# Fitting an antibody to the charged loops of a mussel fucolectin

A protein surface that mixes acids, bases and exposed hydrophobic side chains poses an awkward problem. A binder must cover the greasy patches while leaving nearby charges with either a partner or access to water. Here that surface belonged to a fucolectin tachylectin-4 pentraxin-1 domain-containing protein from Mytilus, and the binder was an antibody Fv.

Target sequence: MLLVLLIHTTALLTAVAQHNLTRFGTATQSSNIGGGYAVYAIRPPISNDFSLKICSHTYVDHSSNKPAWWMFKFSFGYAYITNITIYYREGFARRMDGFKLCVANTSITPPVSDSCYEDPDPGLPNTTQTISFNQLGQYVIYFDSKGSKETSGRYDRPTVELCYVAIDGRFITIM

Starting Fv: VH: QVQLQESGPGLVAPSQSLSITCTVSGFSLTSYYVNWVRQPPGKGLEWLGMIKTSGKTYYNSALKSRLSISKDNSKSQVFLKMNSLHTDDTARYYCARFDDFFLEYWGQGTTLTVSS VL: DIVLTQSPASLSASVGETVTITCRASGNIGIYLAWYQQKQGKSPQLLVYYASNLEDGVPSRFSGSGSGTQYSLKINSLQPDDFGSYYCQHLYDYPYTFGGGTKLEIK

Structure prediction before any mutation:
């Protein structure tokens, strides 16, 4: 009873203090070769304006049908995640078709999580989206196994191109 | 069919301004970037700049004080403007569709001669 | 600005020969290099993207290689249709500069 009341009081104080948690972790991705490193998606600037020096970019492997993913891990274990805003490469919404965005407790891909947002059909997704999760997690995973079809028929293989991922939430504080 | 076609004035006097129009079909300017490239007679290719779907522009650093790229999405047109022309600006001017770190589709180009 | 140095500037070869054209970047551009062919009086045409991937419809006798700062375009068993000019371009960072070109002529 007393511990529940103390946790409730502490949660009220921390619940009004939302934070950008993006800087409190590390990023990896399924592939990379020269530029477009995963860590760029957790650093400023906050925009959709793509450059290999400021955005993540997975390598497109035309010889295989491997999934593409980008993954964030909190350095301190778990956080309560309220919202995630993705800033996907401007002009390339067609490559987001069929994507999943998951809050997960493990680094397994495909993600094994009950808390995934899946890109709905029909239509092209917005390259900037805010997705609500309200979920405790250690990992944020952007995952695409469907791929895309370019106007010219190229790039039917999955790829991920994230310029920034804003992770909003709060630290869990135990008094 | 993806197509790009440049049109321009052909002949312009020094110190005047150039305006070249790139008309595109088979794709939307809300989905693809467009680059401008020129080629002086008998010489190599020179990248001039790019316009992204947002309208944000990037230019060749040596020429950026004289260049302006704009577009009209509803007309499927991209515009290259260049001020203070020199005879060295005599070239064939191309527009090309940017496709993820390469230029896949090119227009036929239009020739500009800068001469008095 | 990243400068691309293309070698040789011109090359004479006979049908059936194998030729190699090189492109050297003044800074690391990873795999973000494209090769174009331009025939006399025509627009450039994409041959290779991502340093080594052939564009659809390009004959398999063409091959691209390299990463970092050193790149090559190799043409095996030259055909009459292969004569013309070749350009490399990097698209790693602005400006997206071209190499100086290589003119491939029939011997």
């Amino acid at each position: 009873m007393l511990l529940v009341l103390l946790i409730h009081t502490t949660a009220l104080l921390t619940a009004v203090a939302q934070h950008n948690l993006t800087r409190f972790g590390t990023a990896t991705q399924s592939s990379n070769i020269g530029g477009g490193y995963a860590v760029y998606a957790i650093r400023p600037p906050i925009s959709n304006d793509f450059s290999l020096k400021i955005c993540s970019h997975t390598y497109v492997d035309h010889s295989s049908n491997k999934p593409a993913w980008w993954m964030f891990k909190f350095s301190f274990g778990y956080a309560y995640i309220t919202n995630i805003t993705i800033y996907y490469r401007e002009g390339f919404a067609r490559r987001m078709d069929g994507f999943k965005l998951c809050v997960a407790n493990t680094s397994i891909t495909p993600p094994v999580s009950d808390s995934c947002y899946e890109d709905p059909d029909p239509g092209l997704p917005n390259t900037t989206q805010t997705i609500s999760f309200n979920q405790l997690g250690q990992y944020v995973i952007y995952f695409d196994s469907k791929g895309s079809k370019e106007t010219s028929g190229r790039y039917d293989r999955p790829t991920v191109e994230l310029c920034y991922v804003a992770i909003d939430g709060r630290f869990i504080t135990i008094m | 069919q993806v197509q790009l076609q440049e049109s321009g004035p052909g002949l312009v006097a020094p110190s005047q301004s150039l305006s070249i129009t790139c008309t595109v079909s088979g794709f939307s300017l809300t989905s693809y970037y467009v680059n401008w490239v020129r080629q002086p007679p008998g010489k190599g290719l020179e990248w001039l700049g790019m316009i992204k779907t947002s309208g944000k522009t990037y230019y060749n650093s040596a020429l950026k004080s004289r260049l302006s790229i704009s577009k009209d999405n509803s007309k499927s047109q991209v515009f290259l403007k260049m001020n203070s022309l020199h005879t060295d600006d005599t070239a064939r001017y191309y527009c090309a569709r940017f496709d993820d770190f390469f230029l896949e589709y090119w227009g036929q180009g239009t020739t500009l001669t800068v001469s008095s | 600005d990243i400068v691309l140095t293309q070698s040789p500037a011109s090359l004479s070869a006979s049908v059936g020969e194998t030729v190699t054209i090189t492109c050297r970047a003044s800074g690391n551009i990873g795999i973000y290099l494209a090769w174009y062919q331009q025939k006399q009086g025509k627009s450039p045409q994409l041959l290779v993207y991502y340093a080594s991937n052939l564009e659809d419809g390009v004959p398999s006798r063409f091959s691209g290689s390299g990463s970092g700062t050193q790149y090559s375009l190799k043409i095996n068993s030259l055909q009459p249709d292969d004569f013309g000019s070749y350009y490399c371009q990097h698209l790693y960072d602005y400006p997206y500069t071209f190499g100086g070109g290589t003119k491939l002529e029939i011997k």

All structures were modeled, so read every binding effect as a prediction rather than a measurement. Each design was compared with its parent, the best design up to that point. Numbering runs sequentially along each chain.

## Light-chain D93K

Following light-chain D93K, predicted binding was greatly reduced. In the parent, this CDR-L3 aspartate packed against target K53 and formed a salt bridge with it. The mutant could not be placed reliably on the target, plausibly because an attractive pair had become a repulsive one.

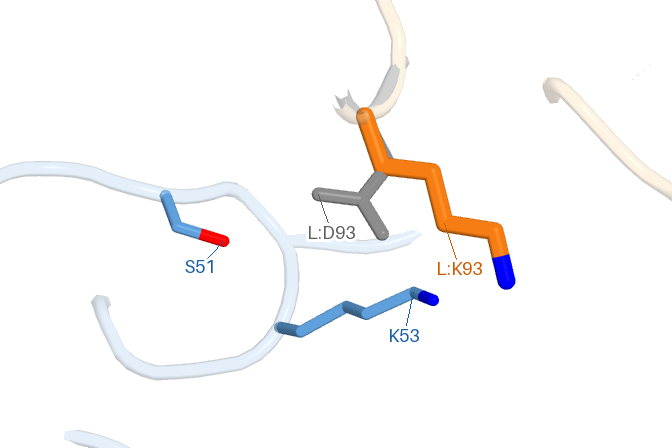
Light-chain D93K overlaid on the parent's pose near target S51 and K53, with the old side chain gray, the new one orange and target residues blue. These views use one predicted model apiece and draw its polar contacts as dashes; only those that persist from model to model count as bonds in the text.

## Heavy-chain Y33K + F102W + light-chain I31G

Heavy-chain Y33K + F102W + light-chain I31G versus the parent: much weaker predicted binding. Heavy-chain Y33 had hydrogen-bonded to target E90 and covered F92, heavy-chain F102 had rested on target R154, and light-chain I31 had touched target I33 and Y59. No dependable pose emerged, and the blame could not be assigned to one mutation.

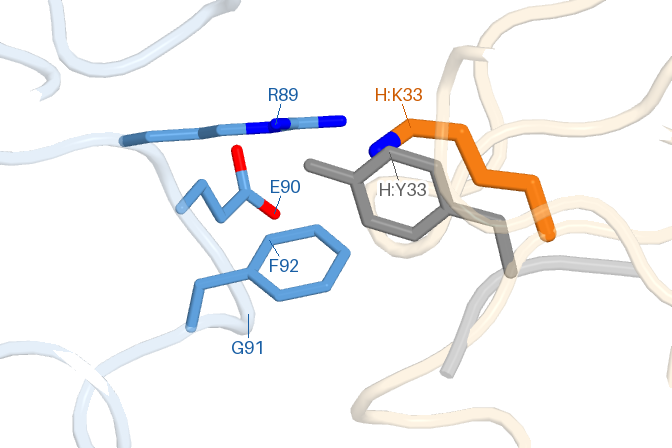
Heavy-chain Y33K beside target R89, E90, G91 and F92.

## Heavy-chain S54P

Relative to the parent, heavy-chain S54P made a roughly equivalent binder in the model. The CDR-H2 serine had donated a backbone hydrogen bond to target E90. Proline has no amide hydrogen to offer, but it still packed against E90, suggesting that the bond was dispensable. The parent stayed.

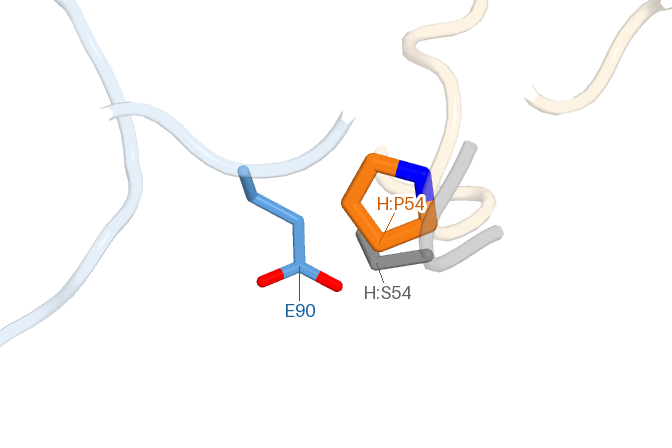
Heavy-chain S54P beside target E90.

## Light-chain I31D

Were the binder to take on light-chain I31D, the expected result would be little change in binding. The CDR-L1 isoleucine had lain against target I33 and Y59, whereas aspartate only grazed I33. Light-chain Y32 picked up contact with I33, perhaps compensating. The mutation was not kept.

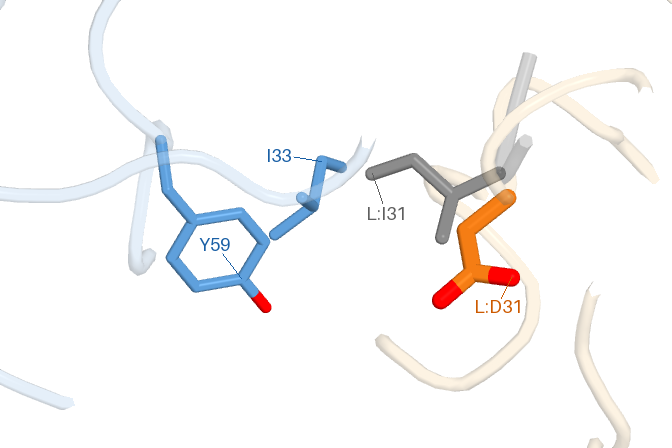
Light-chain I31D near target I33 and Y59.

## Heavy-chain Y32P

Following heavy-chain Y32P, predicted binding was essentially unaltered. The CDR-H1 tyrosine had packed on target R94 and T151 and hydrogen-bonded to T151, while proline merely brushed target F92. Neighboring heavy-chain S31 rearranged its hydrogen bonds to target R94 and gained one to G91, which may have offset the loss. The parent again stayed.

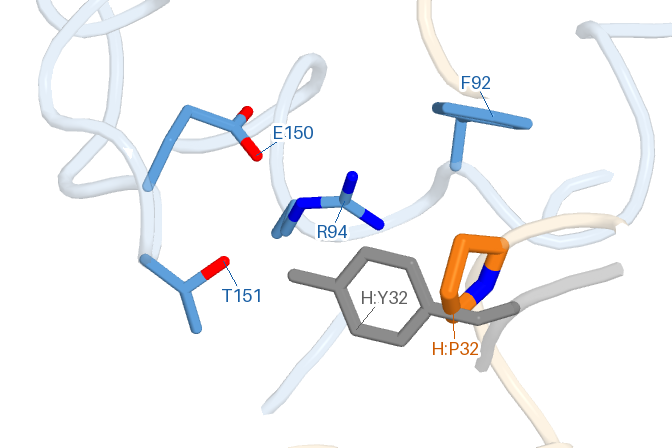
Heavy-chain Y32P with target F92, R94, E150 and T151.

## Heavy-chain F102W + light-chain I31V

Heavy-chain F102W + light-chain I31V versus the parent: stronger predicted binding. In CDR-H3, tryptophan kept phenylalanine's contact with target R154 and also reached Y155, as suits a broader ring. The valine held target I33 but gave up Y59, which light-chain Y50 took over. Although heavy-chain D99 lost its salt bridge to target R154, the pair improved the design and both were carried forward, their separate contributions unknown.

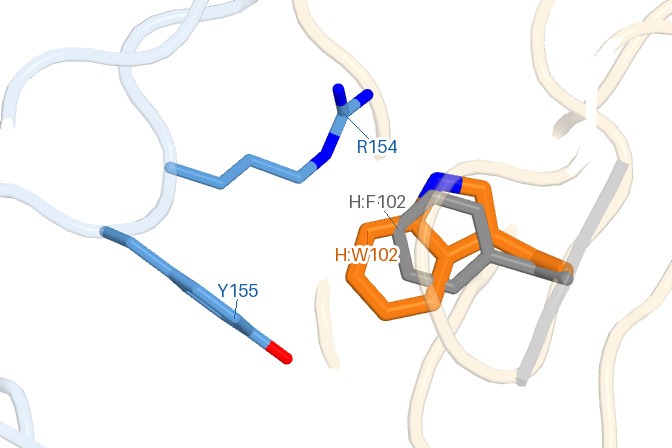
Heavy-chain F102W beside target R154 and Y155.

## Light-chain G30Y

Relative to the parent, light-chain G30Y made a better predicted binder. Glycine had scarcely reached target I33 and G34, but tyrosine settled against G34, where the lack of a side chain leaves backbone exposed to a flat ring. Light-chain Y32 also traded its hydrogen bond with target H57 for one with the G34 backbone. This design became the parent.

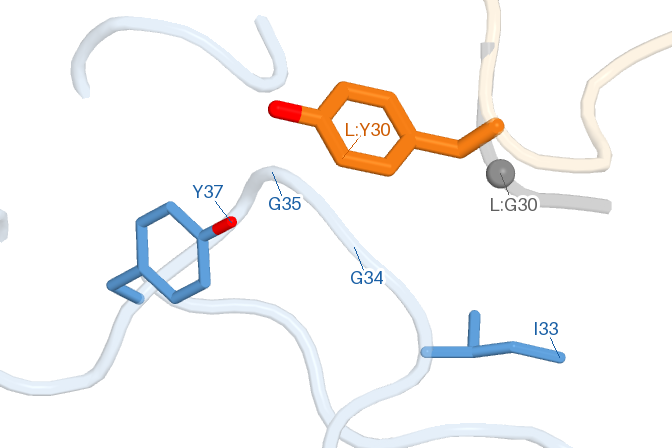
Light-chain G30Y near target I33, G34, G35 and Y37.

## Light-chain V31S + N53K + D93S

Were the binder to take on light-chain V31S + N53K + D93S, the predicted result would be a large loss of binding. The CDR-L2 lysine gained a hydrogen bond to target Y59, which asparagine had only skimmed. Neither serine made lasting contact, however, so valine's packing on target I33 and aspartate's salt bridge to target K53 both vanished. The lost bridge is a likely contributor, echoing D93K.

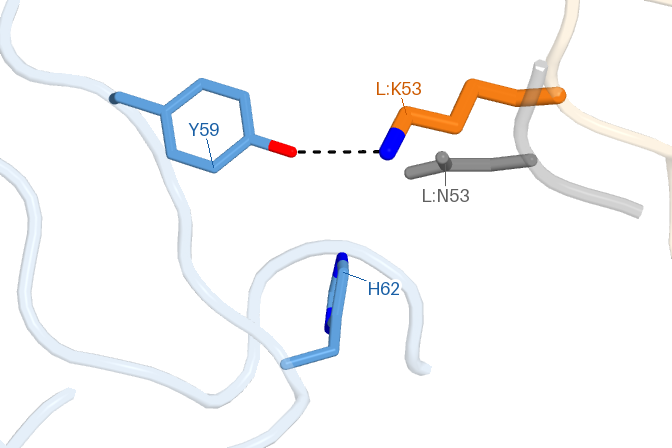
Light-chain N53K beside target Y59 and H62.

## Heavy-chain F101L

Following heavy-chain F101L, predicted binding was reduced. The CDR-H3 phenylalanine had spanned target F50, L52 and H57, and leucine reached only L52. Hydrophobicity alone was apparently insufficient for a patch lined with rings.

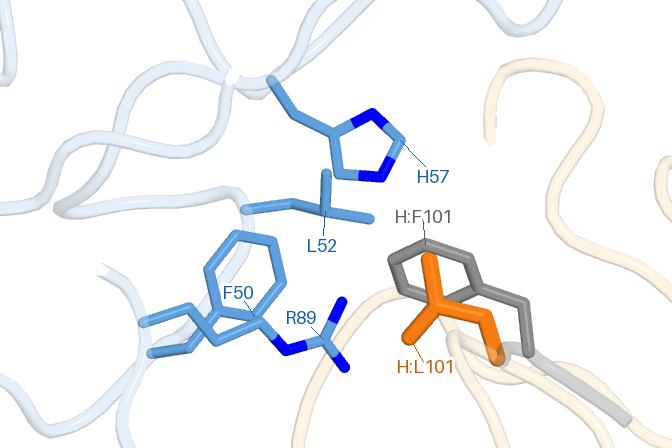
Heavy-chain F101L among target F50, L52, H57 and R89.

## Heavy-chain Y32F + K52Y + light-chain Y32L

Heavy-chain Y32F + K52Y + light-chain Y32L versus the parent: far weaker predicted binding. Heavy-chain F32 preserved the packing on target R94. Heavy-chain Y52 leaned on target E90, abandoning lysine's salt bridge to D49 and hydrogen bond to the F50 backbone. Light-chain L32 still touched target I33 and L52 but could not hydrogen-bond to G34. Either polar loss could have mattered.

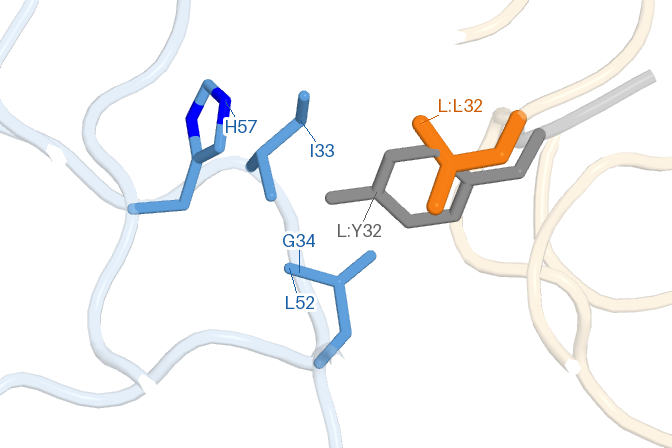
Light-chain Y32L with target I33, G34, L52 and H57.

## Light-chain Y30I

Relative to the parent, light-chain Y30I made a poorer predicted binder. Both side chains packed on target G34, so the contacts offer little explanation. A flat ring may simply fit that backbone better than a branched chain.

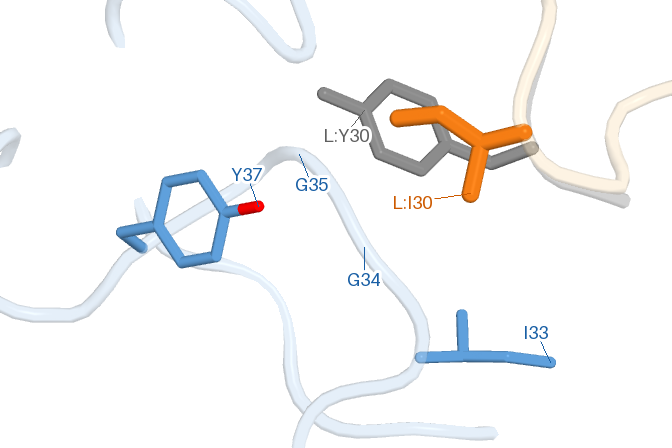
Light-chain Y30I near target I33, G34, G35 and Y37.

## Heavy-chain K52F

Were the binder to take on heavy-chain K52F, the expected result would be a severe loss of binding. Phenylalanine could reproduce neither the CDR-H2 lysine's salt bridge to target D49 nor its hydrogen bond to the F50 backbone, and the model found no convincing pose. This single mutation also strengthened the suspicion against K52Y.

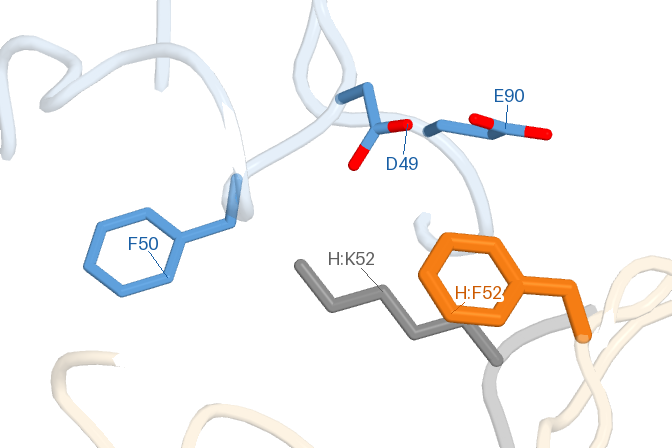
Heavy-chain K52F near target D49, F50 and E90.

## Heavy-chain Y33F + Y58D + light-chain Y49V

Following heavy-chain Y33F + Y58D + light-chain Y49V, predicted binding was about the same. Heavy-chain F33 lost tyrosine's hydrogen bonds to target E90 but packed along E90, G91 and F92, while heavy-chain T53 and S54 added bonds to E90. Heavy-chain D58 replaced a hydrogen bond to target D49 with a nearby like charge, and the light-chain framework valine lost contact with target R154. These losses were tolerated together, but the parent remained.

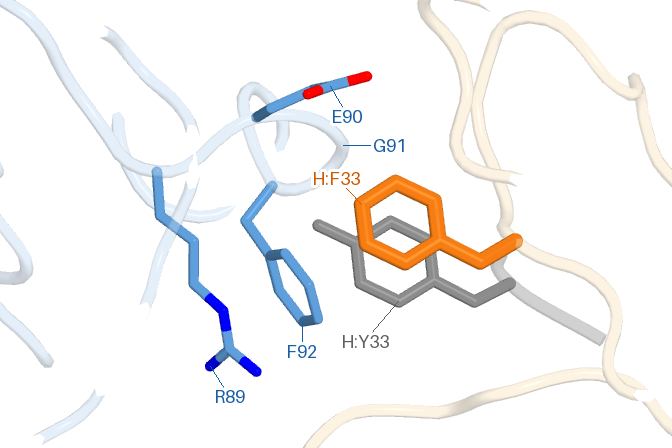
Heavy-chain Y33F beside target R89, E90, G91 and F92.

## Heavy-chain S54L + W102S

Heavy-chain S54L + W102S versus the parent: much weaker predicted binding. Leucine packed on target E90 without serine's backbone hydrogen bond, and the new serine at 102 exchanged tryptophan's packing on target R154 for a hydrogen bond. Since proline had been tolerated at 54, the missing ring is a reasonable suspect, though leucine's bulk cannot be excluded.

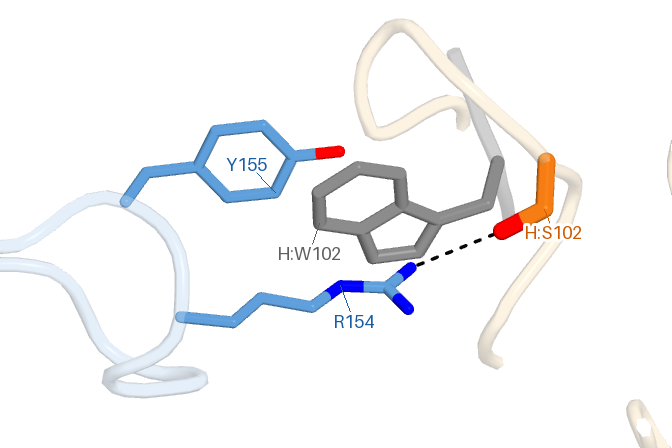
Heavy-chain W102S beside target R154 and Y155.

## Heavy-chain W102Y + light-chain N53S + Y92I

Relative to the parent, heavy-chain W102Y + light-chain N53S + Y92I made a far poorer predicted binder. Heavy-chain Y102 kept the packing on target R154 and added a hydrogen bond, and light-chain S53 bonded to target Y59. Light-chain I92 held target L52 but lost tyrosine's contact with K53, while CDR-H2 loosened around target D49, F50 and E90. No single change clearly explains so large a drop.

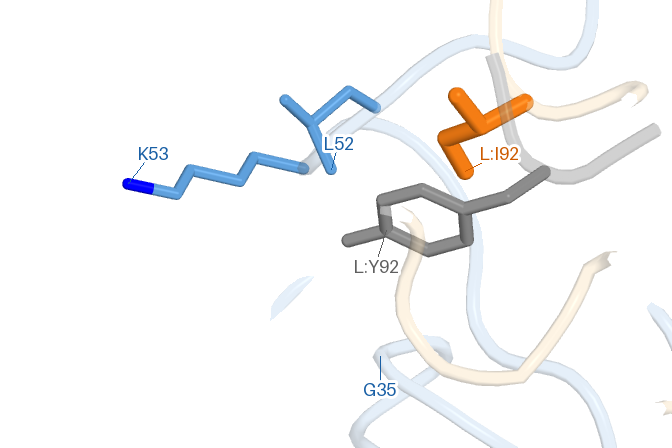
Light-chain Y92I near target G35, L52 and K53.

## Heavy-chain E104D + light-chain S52K + L91A

Were the binder to take on heavy-chain E104D + light-chain S52K + L91A, the predicted result would be improved binding. The shorter CDR-H3 acid kept its salt bridge to target R154 and now packed against it too, although heavy-chain W102 lost that contact. Light-chain K52 and A91 lightly touched target Y59 and L52, respectively, where their predecessors had made no stable contact. Heavy-chain D99 also gained a salt bridge to target R94. All three mutations were kept, and the credit belongs to the set.

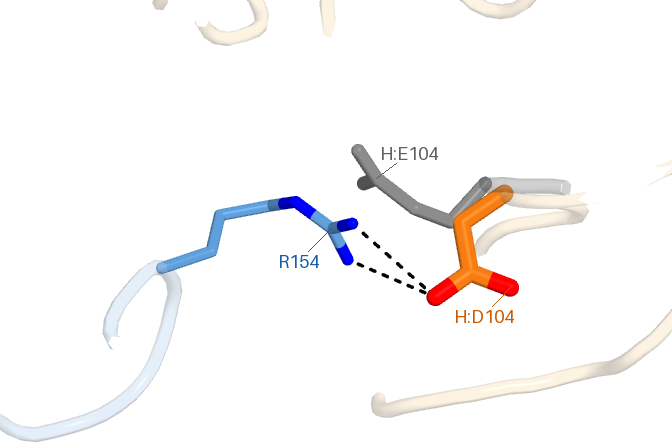
Heavy-chain E104D beside target R154.

## What this target wants

That last design was the best overall, with a confidently modeled interface and predicted binding far better than the start's. It carried heavy-chain F102W + E104D and light-chain G30Y + I31V + S52K + L91A.

Final Fv: VH: QVQLQESGPGLVAPSQSLSITCTVSGFSLTSYYVNWVRQPPGKGLEWLGMIKTSGKTYYNSALKSRLSISKDNSKSQVFLKMNSLHTDDTARYYCARFDDFWLDYWGQGTTLTVSS VL: DIVLTQSPASLSASVGETVTITCRASGNIYVYLAWYQQKQGKSPQLLVYYAKNLEDGVPSRFSGSGSGTQYSLKINSLQPDDFGSYYCQHAYDYPYTFGGGTKLEIK

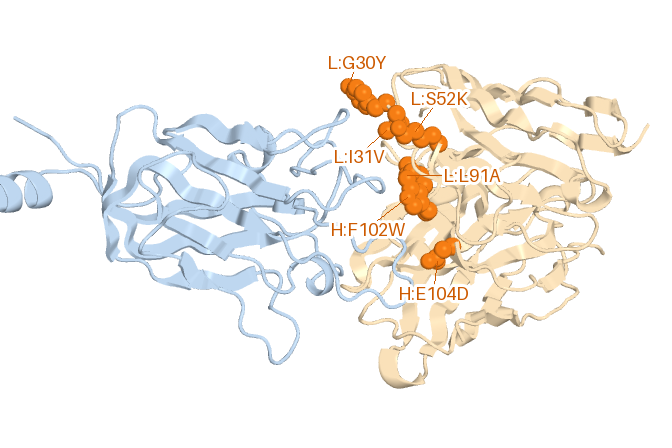
The final complex, with the target pale blue, the binder pale orange and side chains that differ from the start shown as orange spheres.

The predictions favor matched charges, most clearly lysine at heavy-chain 52 opposite target D49 and aspartate at light-chain 93 opposite target K53. Acids also met the target's arginines in the final model: heavy-chain D99 paired with R94, heavy-chain D100 with R89 and R95, and heavy-chain D104 and light-chain E55 with R154.

They also favor rings at heavy-chain 101, over target F50, L52 and H57, and at light-chain 30, against target G34. Tryptophan at heavy-chain 102 is a more tentative preference, since it was never tested alone and made no steady contact in the final model.

Heavy-chain 32 and 54 and light-chain 31 each tolerated a very different side chain. The changes the predictions disfavor are reversing the charge at light-chain 93, putting an aromatic in place of heavy-chain K52, and swapping the rings at heavy-chain 101 or light-chain 30 for branched aliphatic side chains.